Scientist: The target is the TRAM domain of tRNA-2-methylthio-N(6)-dimethylallyladenosine synthase from Psychrobacter sp.: EEMVGKTLRVMVEEIADRYPDQLLGTADNTRSVLFKATEQQKTDLMGKFVTVKITDFVSPHMVRGELVD

The starting design is an 88-residue minibinder: MSEMAREIRRRFESLSRGERRLLKEAMERARAEWRKNIGKSFRKLAEKQLKRLARSRAASSANKPNIRFLARNYRGQHNAIAELIEQV

Structure prediction before any mutation:
């Protein structure tokens, strides 16, 4: 919960299994990060680092967020 | 900095500039493969390409153990390794 509101640098690694409009990546703190992406962003961002602002706690190993411009 | 992160950096920095470029090219090949196989994990594709490089003749015999170390640890340390490769 203390992660909500913070930004994390995330390496984008796959389209989320259960939510195909979302990308899944790994933050520098090792947590998995889910965030919504357009089809263009999926192609453009795969395998790259992005910055994500955390909006929700999902589990000890997973959080949800929004891309930061 | 963790002991693993220091070891990864040390192994990466012992590589020649050409060998660092080969690591970057392996990552680019993983991105290209991902575009052909949407839905697969980029981390797994990148690991595959790094392992292929570690077995190839492109790396010097003195540095193959260092490339192999990076390839073996990519899955568990991929942010640290990818960050170094991106700087190339």
């Amino acid at each position: 919960e203390e992660m909500v509101g913070k930004t994390l640098r995330v390496m984008v690694e796959e389209i989320a299994d259960r939510y195909p409009d979302q990308l899944l990546g790994t933050a520098d703190n090792t947590r998995s990060v889910l965030f919504k992406a357009t089809e263009q962003q999926k192609t453009d961002l795969m395998g790259k680092f992005v910055t994500v602002k955390i909006t929700d706690f999902v589990s000890p190993h997973m959080v949800r967020g929004e891309l930061v411009d | 900095m963790s002991e693993m992160a220091r070891e990864i950096r040390r192994r990466f920095e012992s590589l020649s500039r050409g060998e660092r470029r080969l690591l970057k090219e392996a990552m680019e090949r993983a991105r290209a493969e991902w575009r052909k196989n949407i839905g697969k994990s980029f981390r797994k594709l990148a690991e595959k390409q790094l392992k292929r490089l570690a077995r190839s003749r492109a790396a010097s015999s003195a540095n193959k153990p260092n490339i192999r170390f990076l390839a073996r640890n990519y899955r568990g340390q991929h942010n640290a390794i990818a960050e170094l490769i991106e700087q190339v």

Colleague: All the structures and outcomes we discuss are computed predictions, not experimental measurements.

Scientist: The first candidate has R31K, in the binder's second helix. What does that arginine touch, and how does lysine compare?

Colleague: The starting design has no reliable placement on the target, so I can't assign contacts. Lysine comes out behind in the prediction, and the placement stays uncertain.

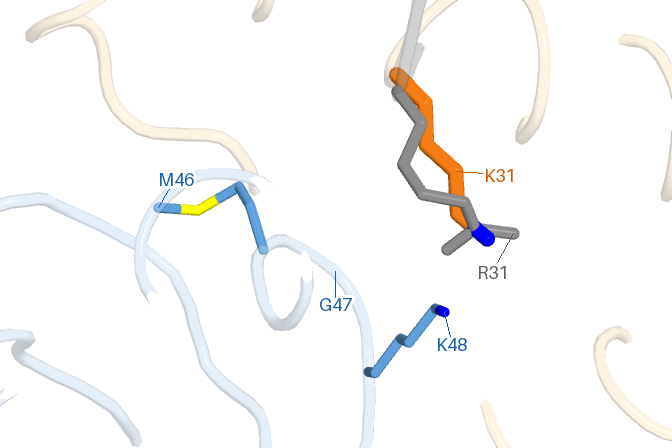
R31K near target M46, G47 and K48, with the old side chain gray, the new one orange and target residues blue. Dashes in these pictures mark polar contacts in a single prediction; the text counts only contacts that most of the models share.

Scientist: What about reversing a charge in the third helix, with R43E?

Colleague: That is expected to hurt. Neither version docks convincingly, so contacts can't explain why.

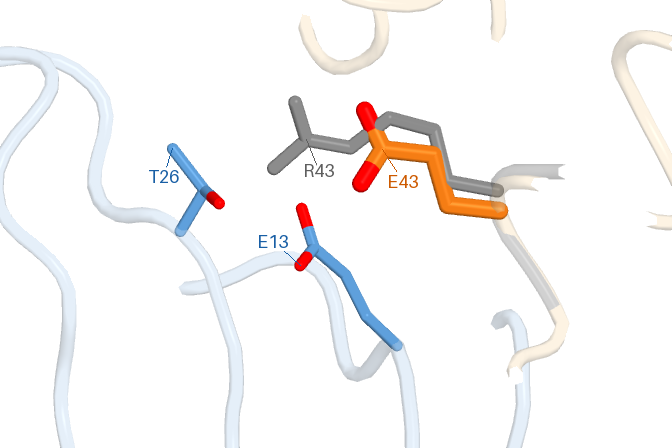
R43E beside target E13 and T26.

Scientist: And K40H, in the loop before that helix?

Colleague: Predicted affinity is essentially unchanged, and the binder still finds no definite site.

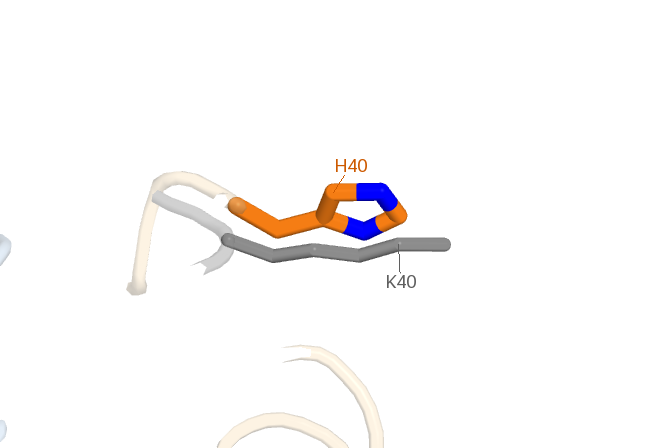
K40H, with no target residue near enough to draw.

Scientist: Suppose binder R31 becomes neutral, with R31Q?

Colleague: It comes out about level with the parent, which remains the starting design. The docking is still unresolved.

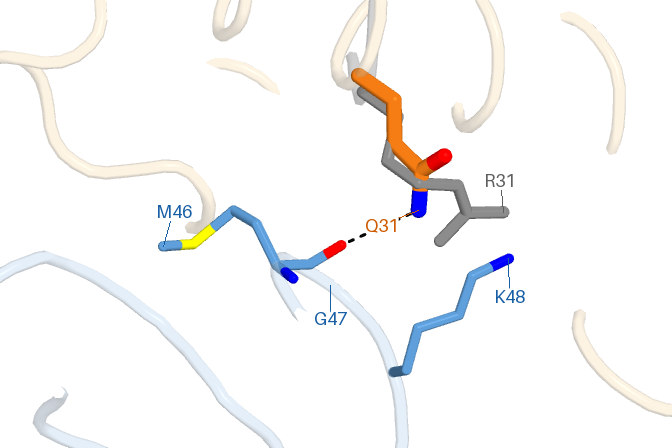
R31Q with target M46, G47 and K48.

Scientist: How about R43F together with E83I, in the fourth helix?

Colleague: Predicted affinity falls. Both replacements trade charge for hydrophobic surface, but I can't separate their effects or trust the placement.

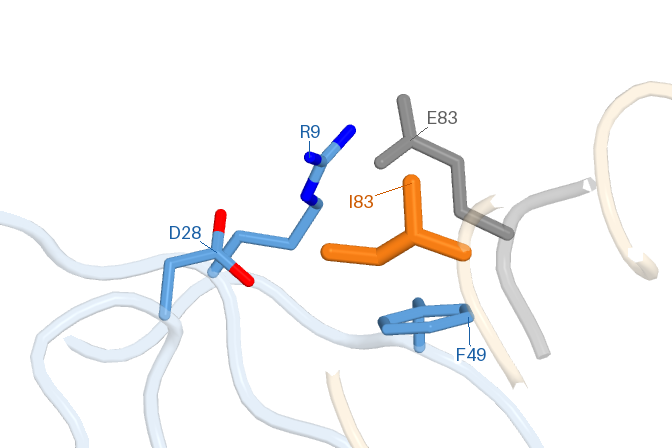
E83I near target R9, D28 and F49.

Scientist: What does pairing K40V with E83K do?

Colleague: It makes little difference to the prediction, and no clear binding mode appears.

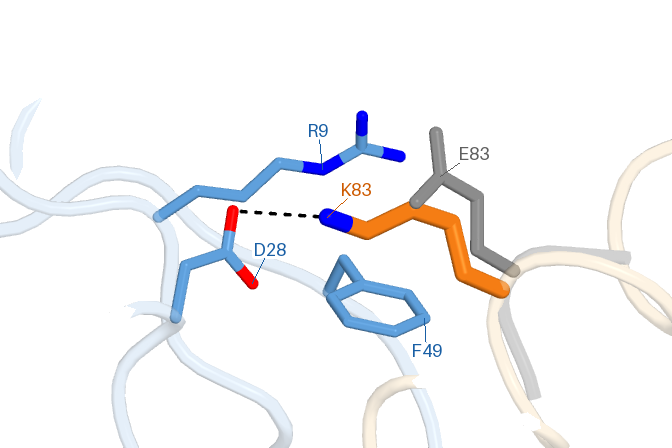
E83K alongside target R9, D28 and F49.

Scientist: Next come W34E, F42Q and R43Y, across the second and third helices.

Colleague: That is a poorer predicted binder. Losing the aromatic rings at 34 and 42 could matter, but there is no dependable complex to show it.

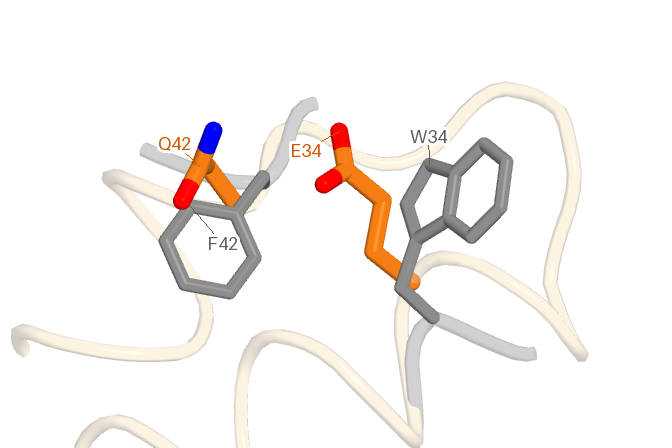
F42Q and W34E, with the old binder laid onto the new pose and no target residue close enough to draw.

Scientist: And H78R, N79E and E83I, all in the fourth helix?

Colleague: Together they come out behind in the prediction. The placement remains doubtful, and no single replacement can take the blame.

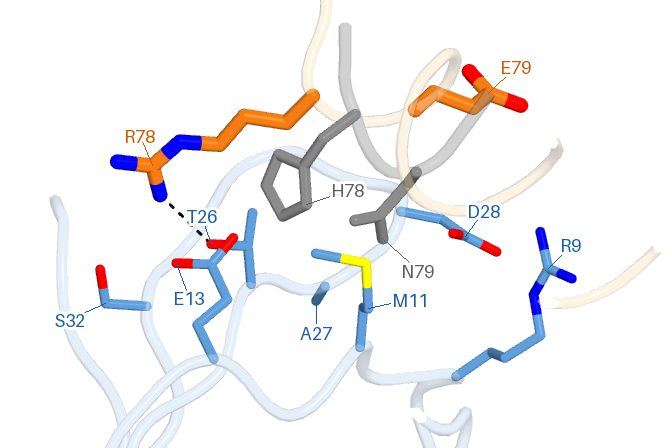
H78R and N79E among target residues including E13, T26 and D28.

Scientist: What happens with E83R alone?

Colleague: Predicted affinity rises, and this candidate becomes the parent. The binder now settles on a definite site, where its R83 lies against target R9 and F49 and forms a salt bridge with target D28. Replacing an acid near D28 plausibly helps, despite the like charge of R9. Lysine brought no gain alongside K40V, so arginine's broad, flat end may matter as well as its charge.

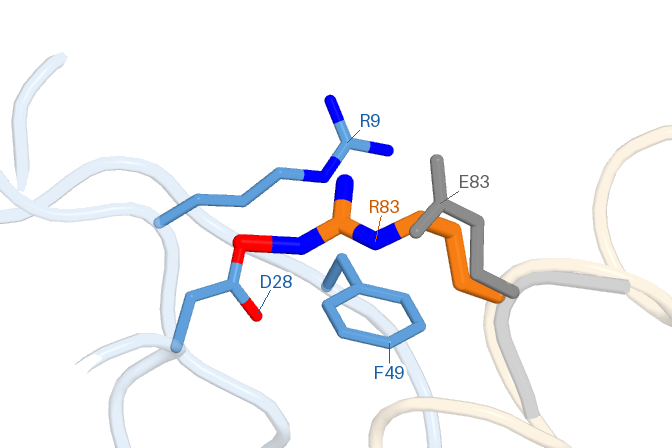
E83R with target R9, D28 and F49.

Scientist: Next door, binder A82 rests against target M11 and F49. How does A82F fare?

Colleague: It is expected to hurt, and the docking becomes uncertain again. Those neighbors are hydrophobic, but a rigid ring may not fit between them.

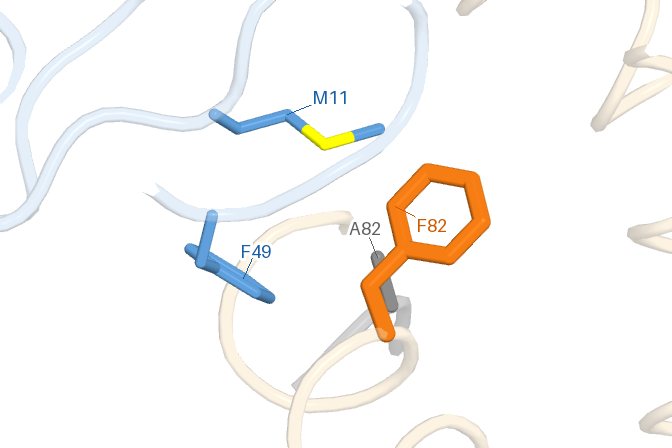
A82F beside target M11 and F49.

Scientist: Binder H78 hydrogen-bonds to target E13 and T26 and sits against T26. What about H78R by itself?

Colleague: It comes out ahead in the prediction and is carried forward. Arginine lies against both residues, keeps the hydrogen bond to T26 and forms a salt bridge with E13. That pairing apparently outweighs binder R43 losing its own bridge to E13. The same replacement was in an earlier losing combination, so a group's result needn't hold for each member.

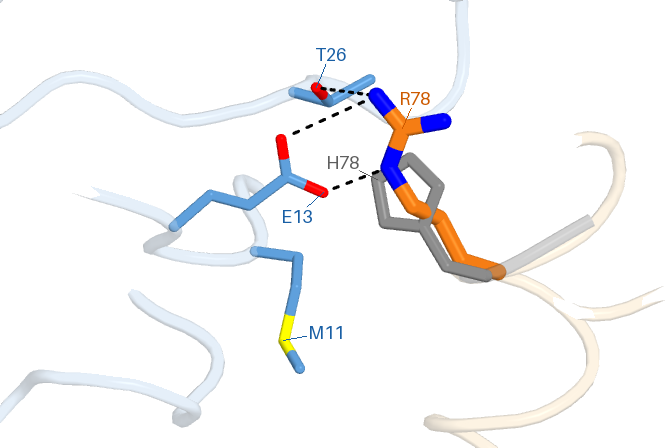
H78R with target M11, E13 and T26.

Scientist: In the second helix, binder R35 only grazes target T43. What does R35Y do?

Colleague: Predicted affinity falls sharply, and the binder no longer has a clear placement. So faint a contact doesn't explain so large a loss.

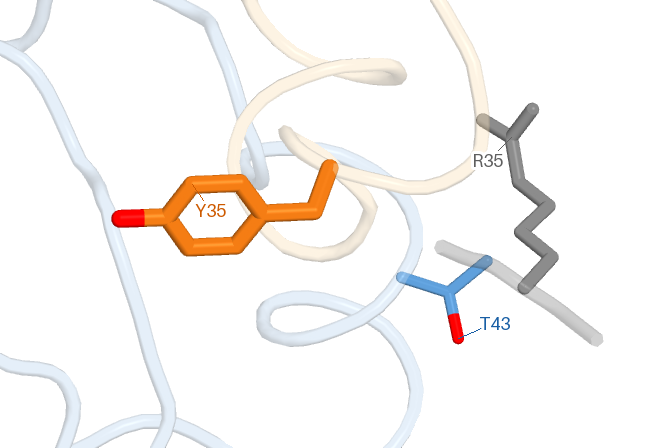
R35Y near target T43, with the variant laid onto the earlier design's pose.

Scientist: And R35E, at that same light contact?

Colleague: It is a poorer predicted binder, so arginine stays. Glutamate still brushes target T43, and binder R31 even gains a hydrogen bond to the T43 backbone. The contacts leave this loss unexplained too.

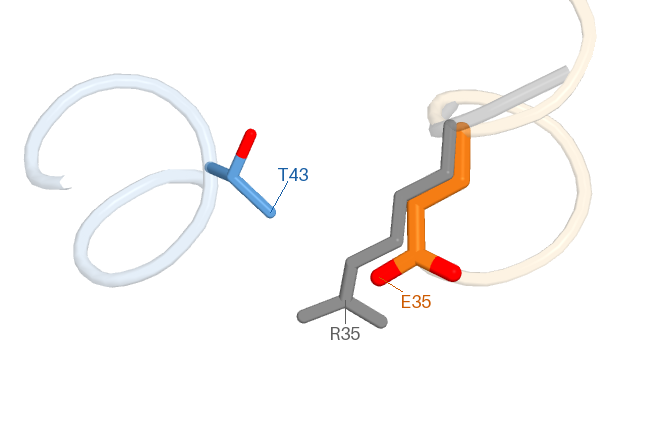
R35E beside target T43.

Scientist: Binder W34, on the same helix, nestles against target I15 and M46. How does W34L compare?

Colleague: It comes out far behind in the prediction, with no reliable docking. Leucine is hydrophobic too, but probably too small to cover the patch that tryptophan spans.

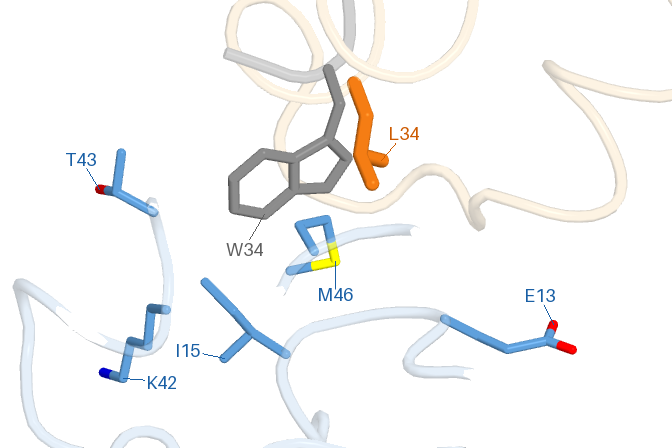
W34L among target residues including I15, K42 and M46.

Scientist: Binder I38, in the loop, contacts target I15, while binder R83 has its bridge to target D28. What about I38K with R83F?

Colleague: The pair is expected to help, and both enter the parent. K38 only skims target I15 and T43. F83 gives up the bridge but stays against target R9 and F49. A ring may suit that arginine and aromatic surface while removing the repulsion from R9, though neither replacement is tested alone.

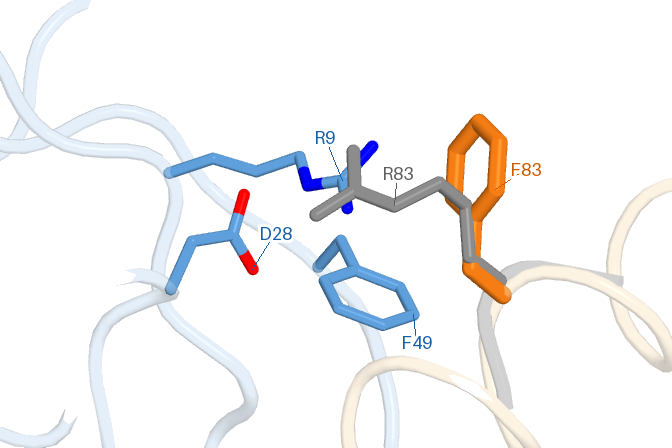
R83F with target R9, D28 and F49.

Scientist: Now take R43W, R78Q and F83D. In the parent, R43 is just within reach of target E13, R78 engages target E13 and T26, and F83 covers target R9 and F49.

Colleague: That is a much poorer predicted binder. W43 hardly reaches E13, and Q78 contacts target M11 and E13, with a hydrogen bond replacing the salt bridge. D83 bridges to R9 and still touches F49. Binder K38 and S41 gain contacts, but binder F42 and A82 both lose M11. The lost charge pairing at 78 and reduced hydrophobic packing may outweigh the gains.

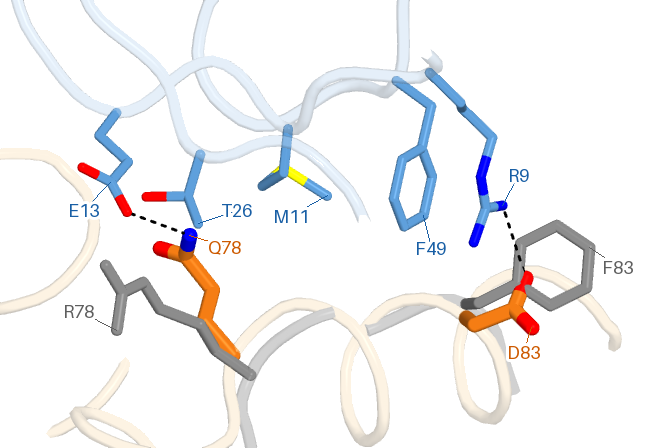
R78Q and F83D with target R9, M11, E13, T26 and F49.

Scientist: Binder F42 sits against target M11, E13, M46 and G47, with a backbone-to-backbone hydrogen bond to E13. Binder A82 meets target M11 and F49. What do F42T and A82I do together?

Colleague: Predicted affinity falls steeply, and the binding mode becomes unclear. I suspect threonine can't fill the space the ring leaves, but isoleucine, which branches close to the backbone, could also fit badly at 82.

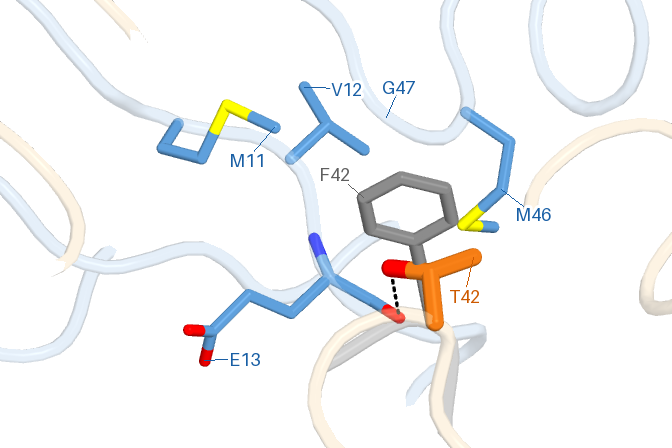
F42T amid target M11, V12, E13, M46 and G47.

Scientist: Binder R57 lies in another loop and makes no consistent contact with the target. What about R57K?

Colleague: It comes out ahead in the prediction and is kept. Lysine makes no lasting contact either, so the interface offers no explanation.

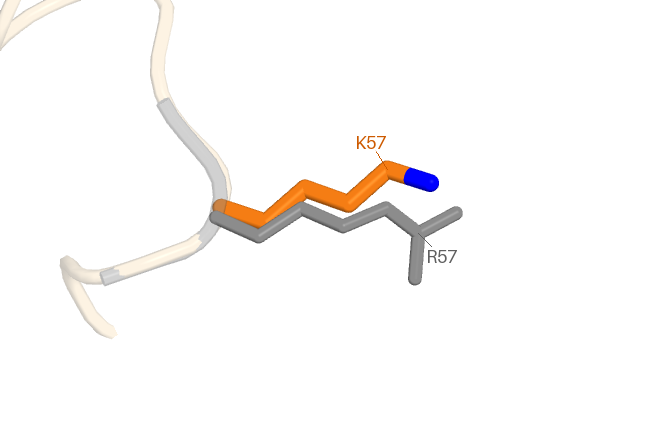
R57K, with no target residue close enough to show.

Scientist: Consider S14A, K38R and A82L. Binder S14, in the first helix, has no regular target partner, K38 skims target I15 and T43, and A82 touches target M11 and F49.

Colleague: This is a better predicted binder, and all three are carried forward. A14 still has no partner. R38 lies along I15 and forms a salt bridge with target E39, although it nears the like charge of target K42. L82 contacts M11 and F49, perhaps adapting where phenylalanine could not. Binder S41 now meets target E14, and binder R43 regains its bridge to target E13, while binder R78 loses its packing against target E13 and T26. The new bridges and fuller packing at 82 may both contribute, but the credit can't be divided.

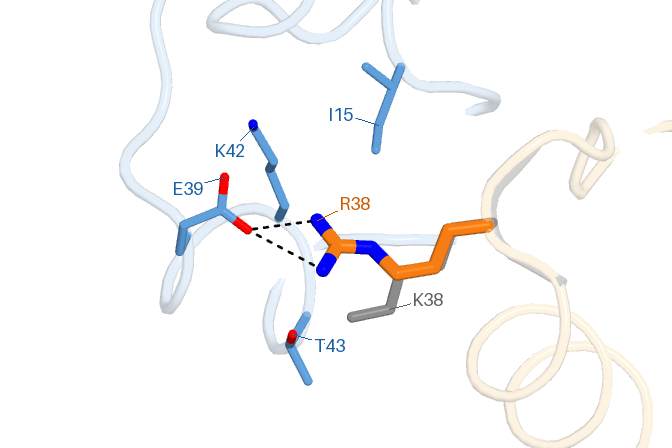
K38R with target I15, E39, K42 and T43.

Scientist: Which design is best overall?

Colleague: That one, which comes out far ahead of the start in the prediction and has a confidently modelled interface. Relative to the start, it carries S14A, I38R, R57K, H78R, A82L and E83F: MSEMAREIRRRFEALSRGERRLLKEAMERARAEWRKNRGKSFRKLAEKQLKRLARSKAASSANKPNIRFLARNYRGQRNAILFLIEQV

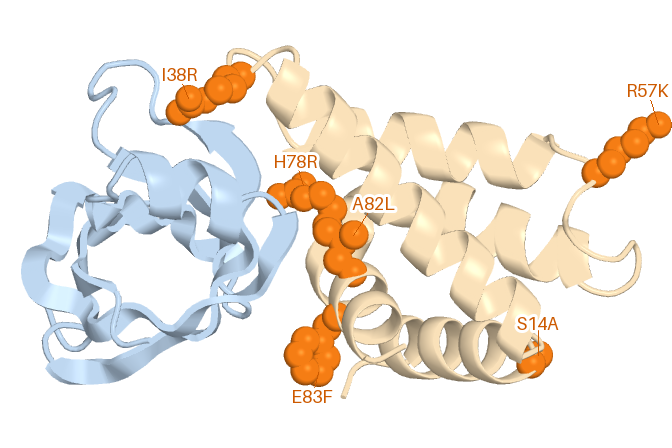
The whole final complex, with the target pale blue, the binder pale orange and side chains that differ from the start as orange spheres.

Scientist: So what does this target want from a binder?

Colleague: The predictions favor hydrophobic packing bordered by arginines that reach the target's acids. Binder W34 covers target I15, K42 and M46, and binder F42 lies against target M11 and M46 while pairing backbones with target E13. Large aromatics appear to suit both positions, with the cleaner evidence at 34. Around target M11, F49 and R9, the favored design has leucine at 82 and phenylalanine at 83, though each arrived with other replacements.

Among polar contacts, the predictions favor arginine at binder 78 for target E13 and T26, at 43 for target E13 and E14, and at 38 for target E39. Binder R31 hydrogen-bonds to the backbone of target G47, binder N79 hydrogen-bonds to target D28 and the T26 backbone, and binder E86 rests on target F49.

On the binder, the predictions argue against shrinking W34, putting phenylalanine at 82 or an acid at 43, and, less directly, removing the ring at 42 or the charge at 78. They also disfavor tyrosine or glutamate in place of R35, so a residue that scarcely meets the target is not necessarily free to change.